The target was a DUF4404 family protein from a Spirochaetales bacterium. Its site was a largely helical surface, with a nonpolar middle bordered by charged and polar side chains, and the design was a 75-residue minibinder. Both the complexes and the binding outcomes described here were computed, and neither was measured.

Target sequence (possibly one domain of the protein): MIQNSLIQNTIHDLEAKIQTSENLSVAQRADLLILVKSLSSEVEQLAVTHQEDAGSIADFAQVTTKQVLRTQQNPALLKASVNALETSVEKFEASHPSLTQAVNTFCNYLSGMGI

Starting binder: SRRSRRRRRRRRRRLRRNLRELAPYTRRQIRRQGGGAEAARAALEALEAAFRQATTDQQMIKIIIKILALLDDLT

Co-folded model of the target and the binder:
Amino acid sequence: MIQNSLIQNTIHDLEAKIQTSENLSVAQRADLLILVKSLSSEVEQLAVTHQEDAGSIADFAQVTTKQVLRTQQNPALLKASVNALETSVEKFEASHPSLTQAVNTFCNYLSGMGI
Amino acid sequence: SRRSRRRRRRRRRRLRRNLRELAPYTRRQIRRQGGGAEAARAALEALEAAFRQATTDQQMIKIIIKILALLDDLT
């Protein structure tokens, strides 16, 4: 599906950013790559039935991670980005609990890194 | 249902709070760019107007993504 291609590209770009970032410890890089792979799997499953929502979640994950990877972080922007990502999956809590859990785990990790 | 409406209201409240934090910060970053920032200022104004007109959570979410992308380009 065309949307799945765009989602895959977004996830690929996110993974590349994590692999090349100067602002991550070895442990943080490894943890983030594991979390992104888990999130990618859940987002691609969602895309089968909710293509546009899945694209938005992938876009938020990319933008939120970029905020964490900045040399000079802004805590308010990171908080806003994390909030938006969490909000984007709320309606799927009952129907896709694994997705919601993957997003919440990802957001908790990013929040711990930023402040 | 009443439960569904309550969840939607909470989501929209969070999204509005999110915008209230992002838009002023983005506007400050645009001002710091100096010359050549007119297009970014117009884009932010259009996004804020679109957010006020949004009728679904999805529309609100997409607008916040666009503001974050605009900010990423500035900084």
């Amino acid at each position: 599906m065309i949307q799945n291609s765009l989602i895959q590209n977004t996830i690929h770009d996110l993974e590349a950013k994590i692999q090349t970032s100067e602002n991550l410890s070895v442990a943080q890089r490894a943890d983030l790559l594991i979390l992104v792979k888990s999130l990618s799997s859940e987002v691609e499953q969602l895309a089968v039935t909710h293509q546009e929502d899945a694209g938005s979640i992938a876009d938020f994950a990319q933008v939120t991670t970029k905020q964490v990877l900045r040399t000079q972080q802004n805590p308010a922007l990171l908080k806003a980005s994390v909030n938006a990502l969490e909000t984007s999956v709320e309606k799927f809590e009952a129907s896709h609990p694994s997705l919601t859990q993957a997003v919440n785990t990802f957001c908790n990790y990013l929040s711990g890194m930023g402040i | 249902s009443r439960r569904s409406r309550r969840r939607r209201r909470r989501r929209r409240r969070r999204l509005r709070r999110n915008l209230r934090e992002l838009a002023p910060y983005t506007r400050r970053q645009i001002r710091r760019q100096g010359g050549g920032a007119e297009a970014a200022r117009a884009a932010l104004e259009a996004l804020e107007a679109a957010f006020r007109q949004a009728t679904t959570d999805q529309q609100m979410i997409k607008i916040i993504i666009k503001i974050l992308a605009l900010l990423d380009d500035l900084t």

In the starting model, binder helix 1 ran along the target from Glu90 and Thr87, past Ala80, to Leu77 and Asn74. Helix 3 covered target Phe60 and Val63, with salt bridges to Glu52 and Lys66 on either side. Each trial made substitutions in the parent, the best design up to that point, and was compared with it.

## Trial 1: R14F and L15V

Together, R14F and L15V in helix 1 were computed to be unfavorable, and the parent was kept. Binder Arg14 had formed a salt bridge with target Glu90 and a hydrogen bond to Thr87, against which binder Leu15 also packed. Phenylalanine can make neither polar bond and valine has less reach, so either might have contributed. The variant could not be placed reliably on the target.

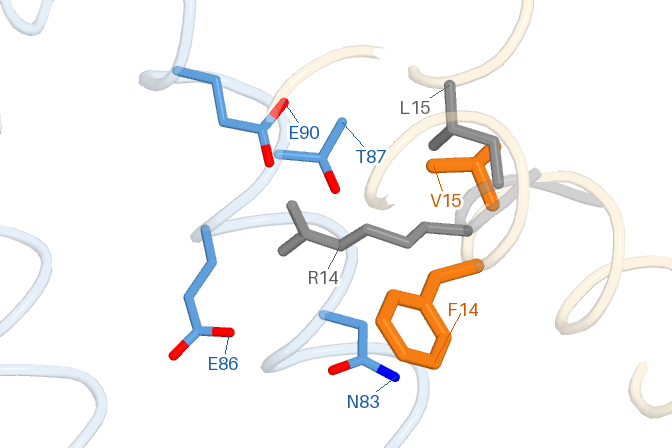
R14F and L15V near target Thr87 and Glu90, with old side chains in gray, new ones in orange and target residues in blue. These views use one predicted model apiece and draw its polar contacts as dashes; only those that persist from model to model count as bonds in the text.

## Trial 2: D72N

D72N in helix 3 gave a better predicted binder, which became the parent. Binder Asp72 had formed a salt bridge with target Lys66, whereas Asn72 hydrogen-bonded to target Gln67. An amide can both donate and accept hydrogen bonds, which may have suited this polar edge better than a charge did.

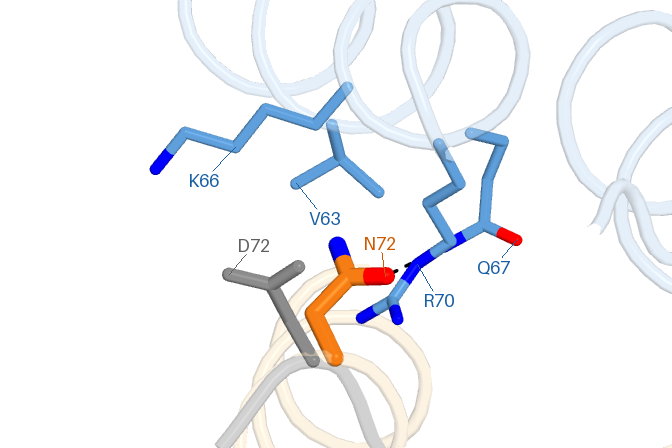
D72N with target Val63, Lys66, Gln67 and Arg70.

## Trial 3: Y25E

Y25E in helix 1 scored level with the parent and was not adopted. Binder Tyr25 had packed against target Asn74 and hydrogen-bonded to it. Glu25 kept a hydrogen bond there and packed on target Leu77 instead, suggesting that the aromatic ring was dispensable.

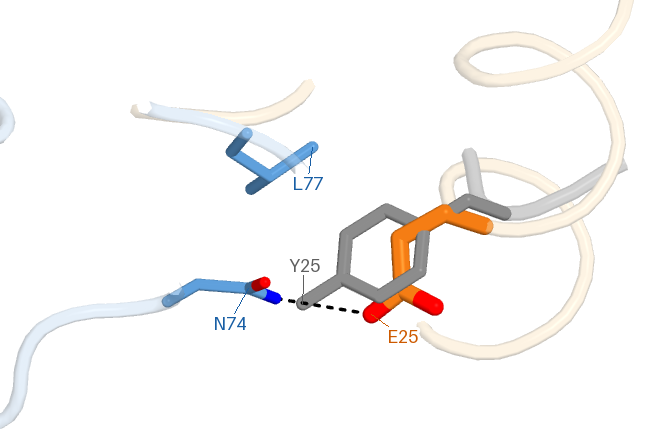
Y25E with target Asn74 and Leu77.

## Trial 4: Y25H and N72K

With Y25H and N72K, the modelled interface deteriorated sharply, and both were discarded. Binder Tyr25 and Asn72 had hydrogen-bonded to target Asn74 and Gln67, respectively, but the variant had no dependable pose. Lysine may have been repelled by target Lys66 and Arg70, though the shorter histidine could also have been responsible.

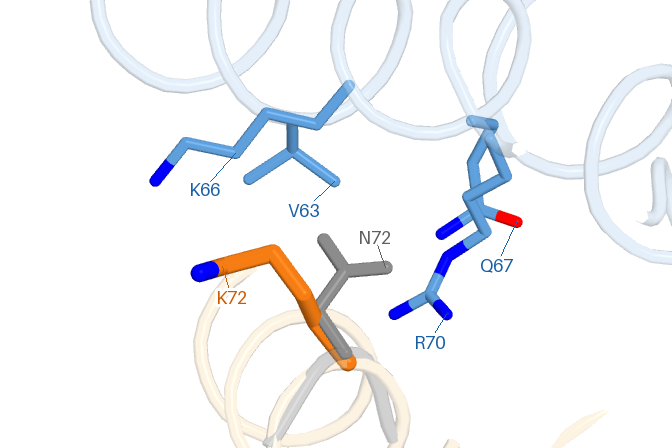
N72K, laid onto the parent's pose, with target Lys66, Gln67 and Arg70.

## Trial 5: Q58E

Q58E in helix 3 was predicted to be severely damaging and was dropped. Binder Gln58 had rested against target Glu52, next to Asp53. The model could not settle on a position for the variant, but glutamate is nearly the same shape as glutamine, so repulsion from these acidic residues was the likely cause.

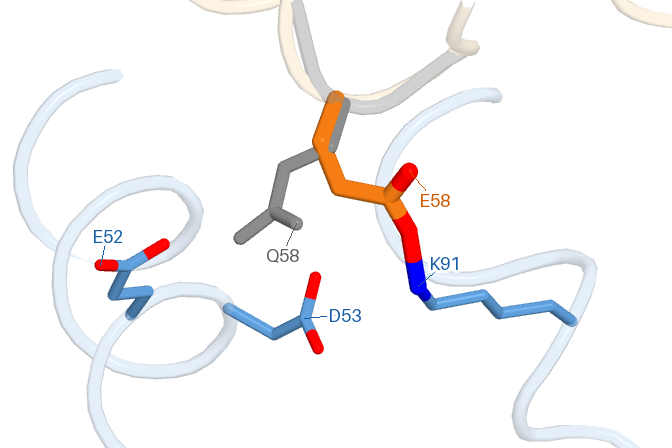
Q58E with target Glu52, Asp53 and Lys91.

## Trial 6: Q58N

Q58N was predicted to be tolerated, without a gain, so the parent stood. Like glutamine, binder Asn58 packed on target Glu52, and it also hydrogen-bonded to Asp53. Alongside Q58E, this suggested that avoiding a negative charge mattered more here than side-chain length.

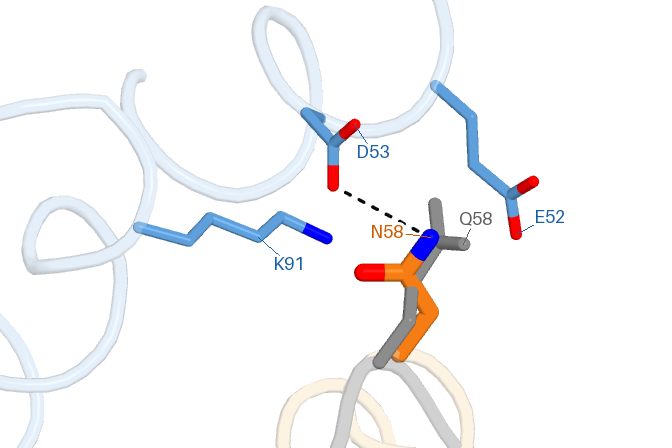
Q58N with target Glu52, Asp53 and Lys91.

## Trial 7: N18D and L68M

The pair N18D and L68M scored below the parent and was set aside. In helix 1, binder Asn18 had packed on target Ala80 and hydrogen-bonded to its backbone. In helix 3, binder Leu68 had sat against target Phe60, Val63 and Ser81. Aspartate cannot donate to a backbone carbonyl, and methionine might have fitted less snugly. The variant's pose was uncertain, and the effects could not be separated.

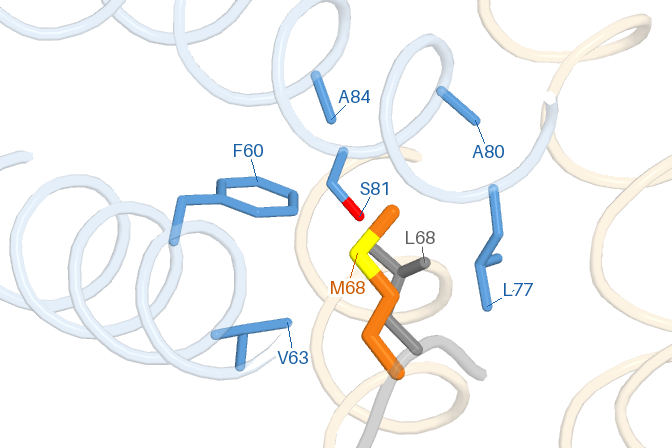
L68M with target Phe60, Val63, Leu77 and Ser81.

## Trial 8: R3E and L71S

R3E and L71S were jointly computed to be favorable, and both were carried forward. Binder position 3, early in helix 1, had no lasting target contact before or after. In helix 3, Ser71 still lay against target Leu77, as the larger leucine had. The contacts did not explain the gain or show which substitution produced it.

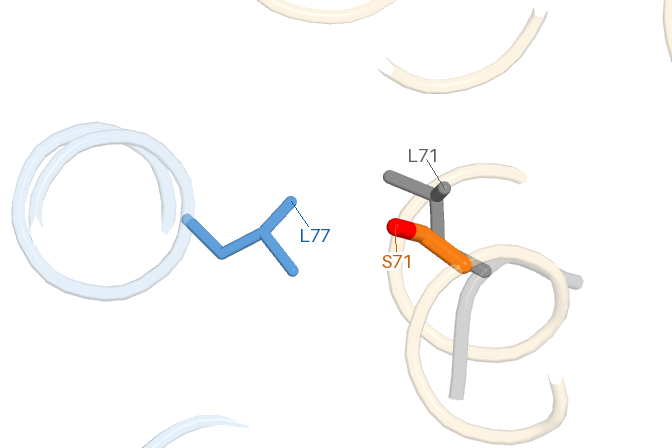
L71S with target Leu77.

## Trial 9: R14Y

R14Y scored far below the parent, which was retained. Binder Arg14 had paired with target Glu90, and no trustworthy pose emerged with tyrosine in its place. Since this substitution came alone, it pointed to the loss of the salt bridge, or a poor fit for a ring, and either could also have applied to R14F.

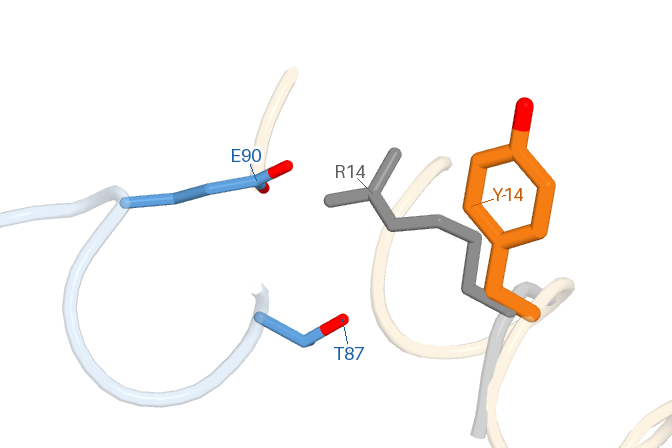
R14Y, laid onto the parent's pose, with target Thr87 and Glu90.

## Trial 10: R11N and I64Y

Combining R11N and I64Y made a much poorer predicted binder, and neither was kept. Binder Arg11 in helix 1 had lain along target Thr87 and Glu90, while binder Ile64 in helix 3 had packed on target Phe60. Asparagine may have been too short, or tyrosine too bulky. The variant's placement was too doubtful to tell.

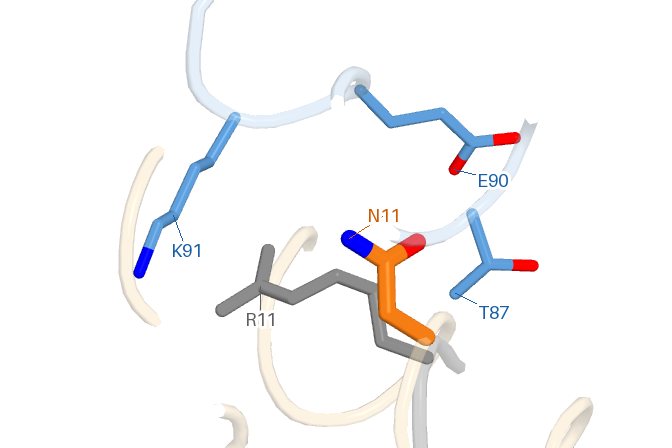
R11N with target Thr87, Glu90 and Lys91.

## Trial 11: I61M

I61M in helix 3 was predicted to be advantageous and entered the parent. Binder Met61 packed on target Phe60 and Ser88, just as isoleucine had. With the partners unchanged, the reason was unclear, although a flexible, unbranched side chain might have settled more closely against the aromatic ring.

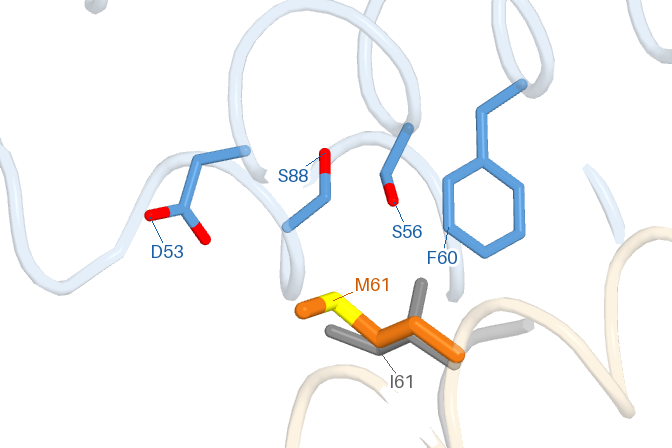
I61M with target Asp53, Ser56, Phe60 and Ser88.

## Trial 12: Y25E

When Y25E was tried on a parent now carrying R3E, I61M and L71S, the modelled interface improved, and the substitution was kept. Binder Glu25 preserved tyrosine's hydrogen bond and packing with target Asn74, and also packed on Ala76 and Leu77. Elsewhere, binder Asn18 met target Ala84, binder Ser71 hydrogen-bonded to target Gln67, and binder Asn72 packed on target Lys66. The contrast with trial 3 suggested that glutamate's value depended on the rest of the binder.

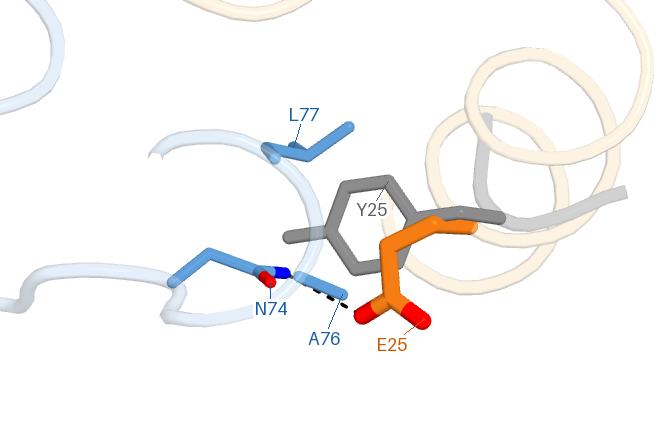
Y25E with target Asn74, Ala76 and Leu77.

## Trial 13: E21I and Q29E

E21I and Q29E, both in helix 1, scored above the parent, and the variant replaced it. Binder Glu21 had only grazed target Ala80, and Ile21 lightly brushed Ala76 and Ala80. Binder Gln29 had made faint contact with target Arg70 and Leu77, whereas Glu29 formed a salt bridge with Arg70 and a hydrogen bond to Asn74. That charge pairing was a plausible source of the gain, but it was never tested alone.

Binder Thr75 also gained a hydrogen bond to target Arg70, while backbone hydrogen bonds linking binder Asn72 and Leu74 to that arginine disappeared. Binder Lys62 gained packing on target Glu52, and binder Asn18 lost contact with target Ala84.

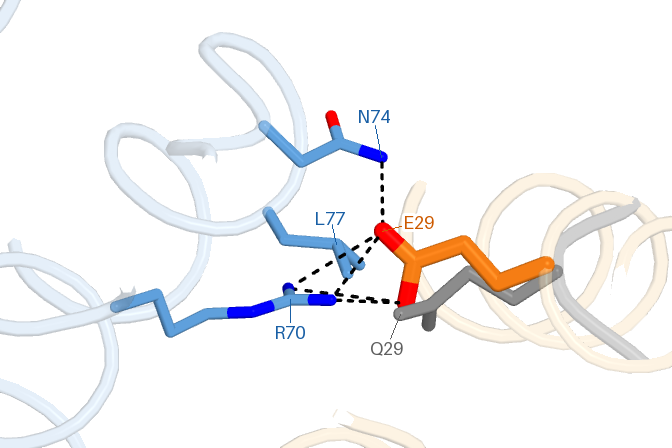
Q29E with target Arg70, Asn74 and Leu77.

## Trial 14: N18K and A39G

N18K with A39G was computed to be strongly unfavorable, leaving the parent in place. Binder Lys18 packed on target Asn83 and Ala84, giving up asparagine's packing and backbone hydrogen bond at Ala80. Binder Arg11 also lost contact with target Thr87. Binder position 39, in helix 2, made no steady target contact with either residue, though glycine might have loosened that helix.

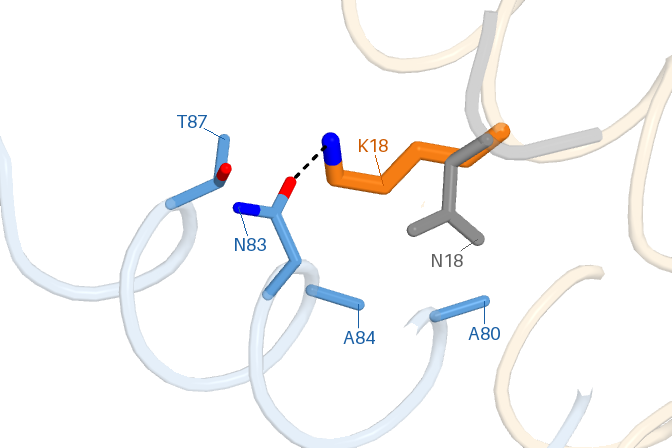
N18K with target Ala80, Asn83, Ala84 and Thr87.

## Trial 15: N18K

On its own, N18K scored far below the parent and was rejected, so the glycine was not needed for a large predicted loss. Binder Lys18 again left target Ala80, packing on Asn83, Ala84 and Thr87 and hydrogen-bonding to Thr87. Binder Leu15 lost its packing on that threonine, and binder Thr75 lost its hydrogen bond to target Arg70. The new contacts apparently could not replace a short amide fitted against the target backbone.

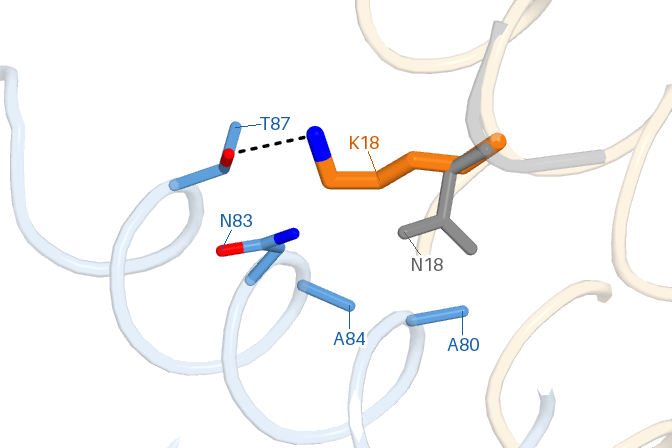
N18K with target Ala80, Asn83, Ala84 and Thr87.

## Trial 16: R20K

R20K in helix 1 was computed to be neutral and was not taken up. Neither side chain made a persistent contact with the target, and the charge was conserved, consistent with the lack of effect.

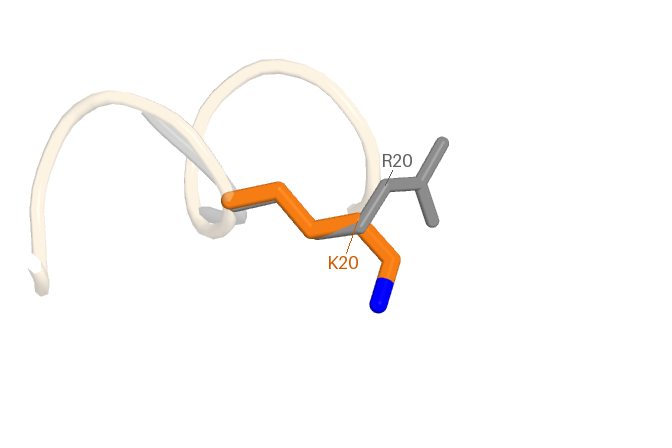
R20K, with no target residue close enough to be drawn.

## Trial 17: R14K

R14K left predicted binding about the same, and the parent stayed. Binder Lys14 kept arginine's salt bridge with target Glu90 and also packed against it. Set beside the aromatic variants, this suggested that the position needed a long, positively charged side chain of either kind.

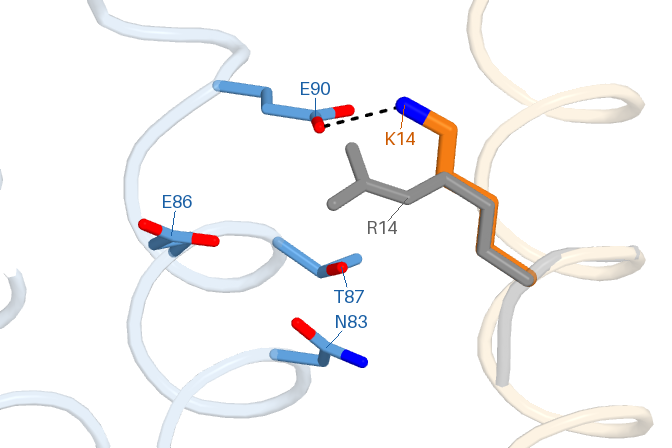
R14K with target Asn83, Glu86, Thr87 and Glu90.

## The final design

The best design was the one from trial 13, carrying R3E, E21I, Y25E, Q29E, I61M, L71S and D72N. It was a far better predicted binder than the start, and its interface was modelled with confidence.

Final binder: SRESRRRRRRRRRRLRRNLRILAPETRREIRRQGGGAEAARAALEALEAAFRQATTDQQMMKIIIKILALSNDLT

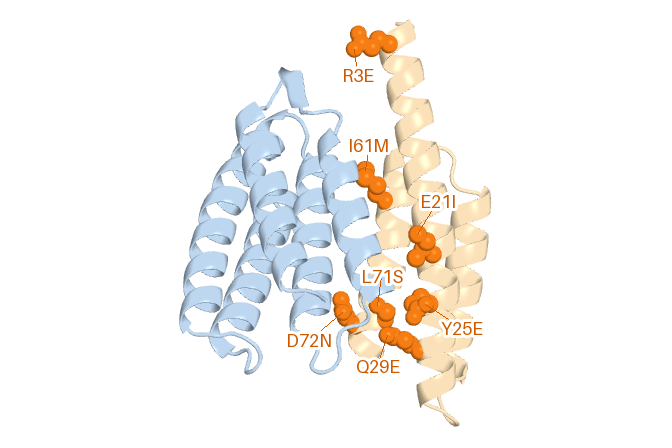
The final complex, with the target in pale blue, the binder in pale orange and side chains that differ from the start as orange spheres.

## What the target wanted

At the center, the predictions favored aliphatic side chains around target Phe60, supplied by binder Met61, Ile64, Ile65 and Leu68. Only methionine at 61 was shown to be a predicted gain by itself. Along helix 1, binder Arg11 and Leu15 covered target Thr87, and binder Leu22 covered target Leu77.

Around that center, the predictions favored matching the local chemistry. Binder position 14 suited arginine or lysine opposite target Glu90, and position 18 suited asparagine against the backbone of target Ala80. Beside target Glu52 and Asp53, binder position 58 took either neutral amide, while binder Lys62 supplied a salt bridge. At the other end, the preferred designs had binder Glu25 and Glu29 facing target Asn74 and Arg70, and binder Ser71 and Asn72 hydrogen-bonding to target Gln67.

The clearest things to avoid, by prediction, were tyrosine at binder position 14, lysine at 18 and glutamate at 58. R14F, L15V, Y25H, N72K, N18D, L68M, R11N, I64Y and A39G appeared only in unfavorable pairs, so their individual effects remained unknown.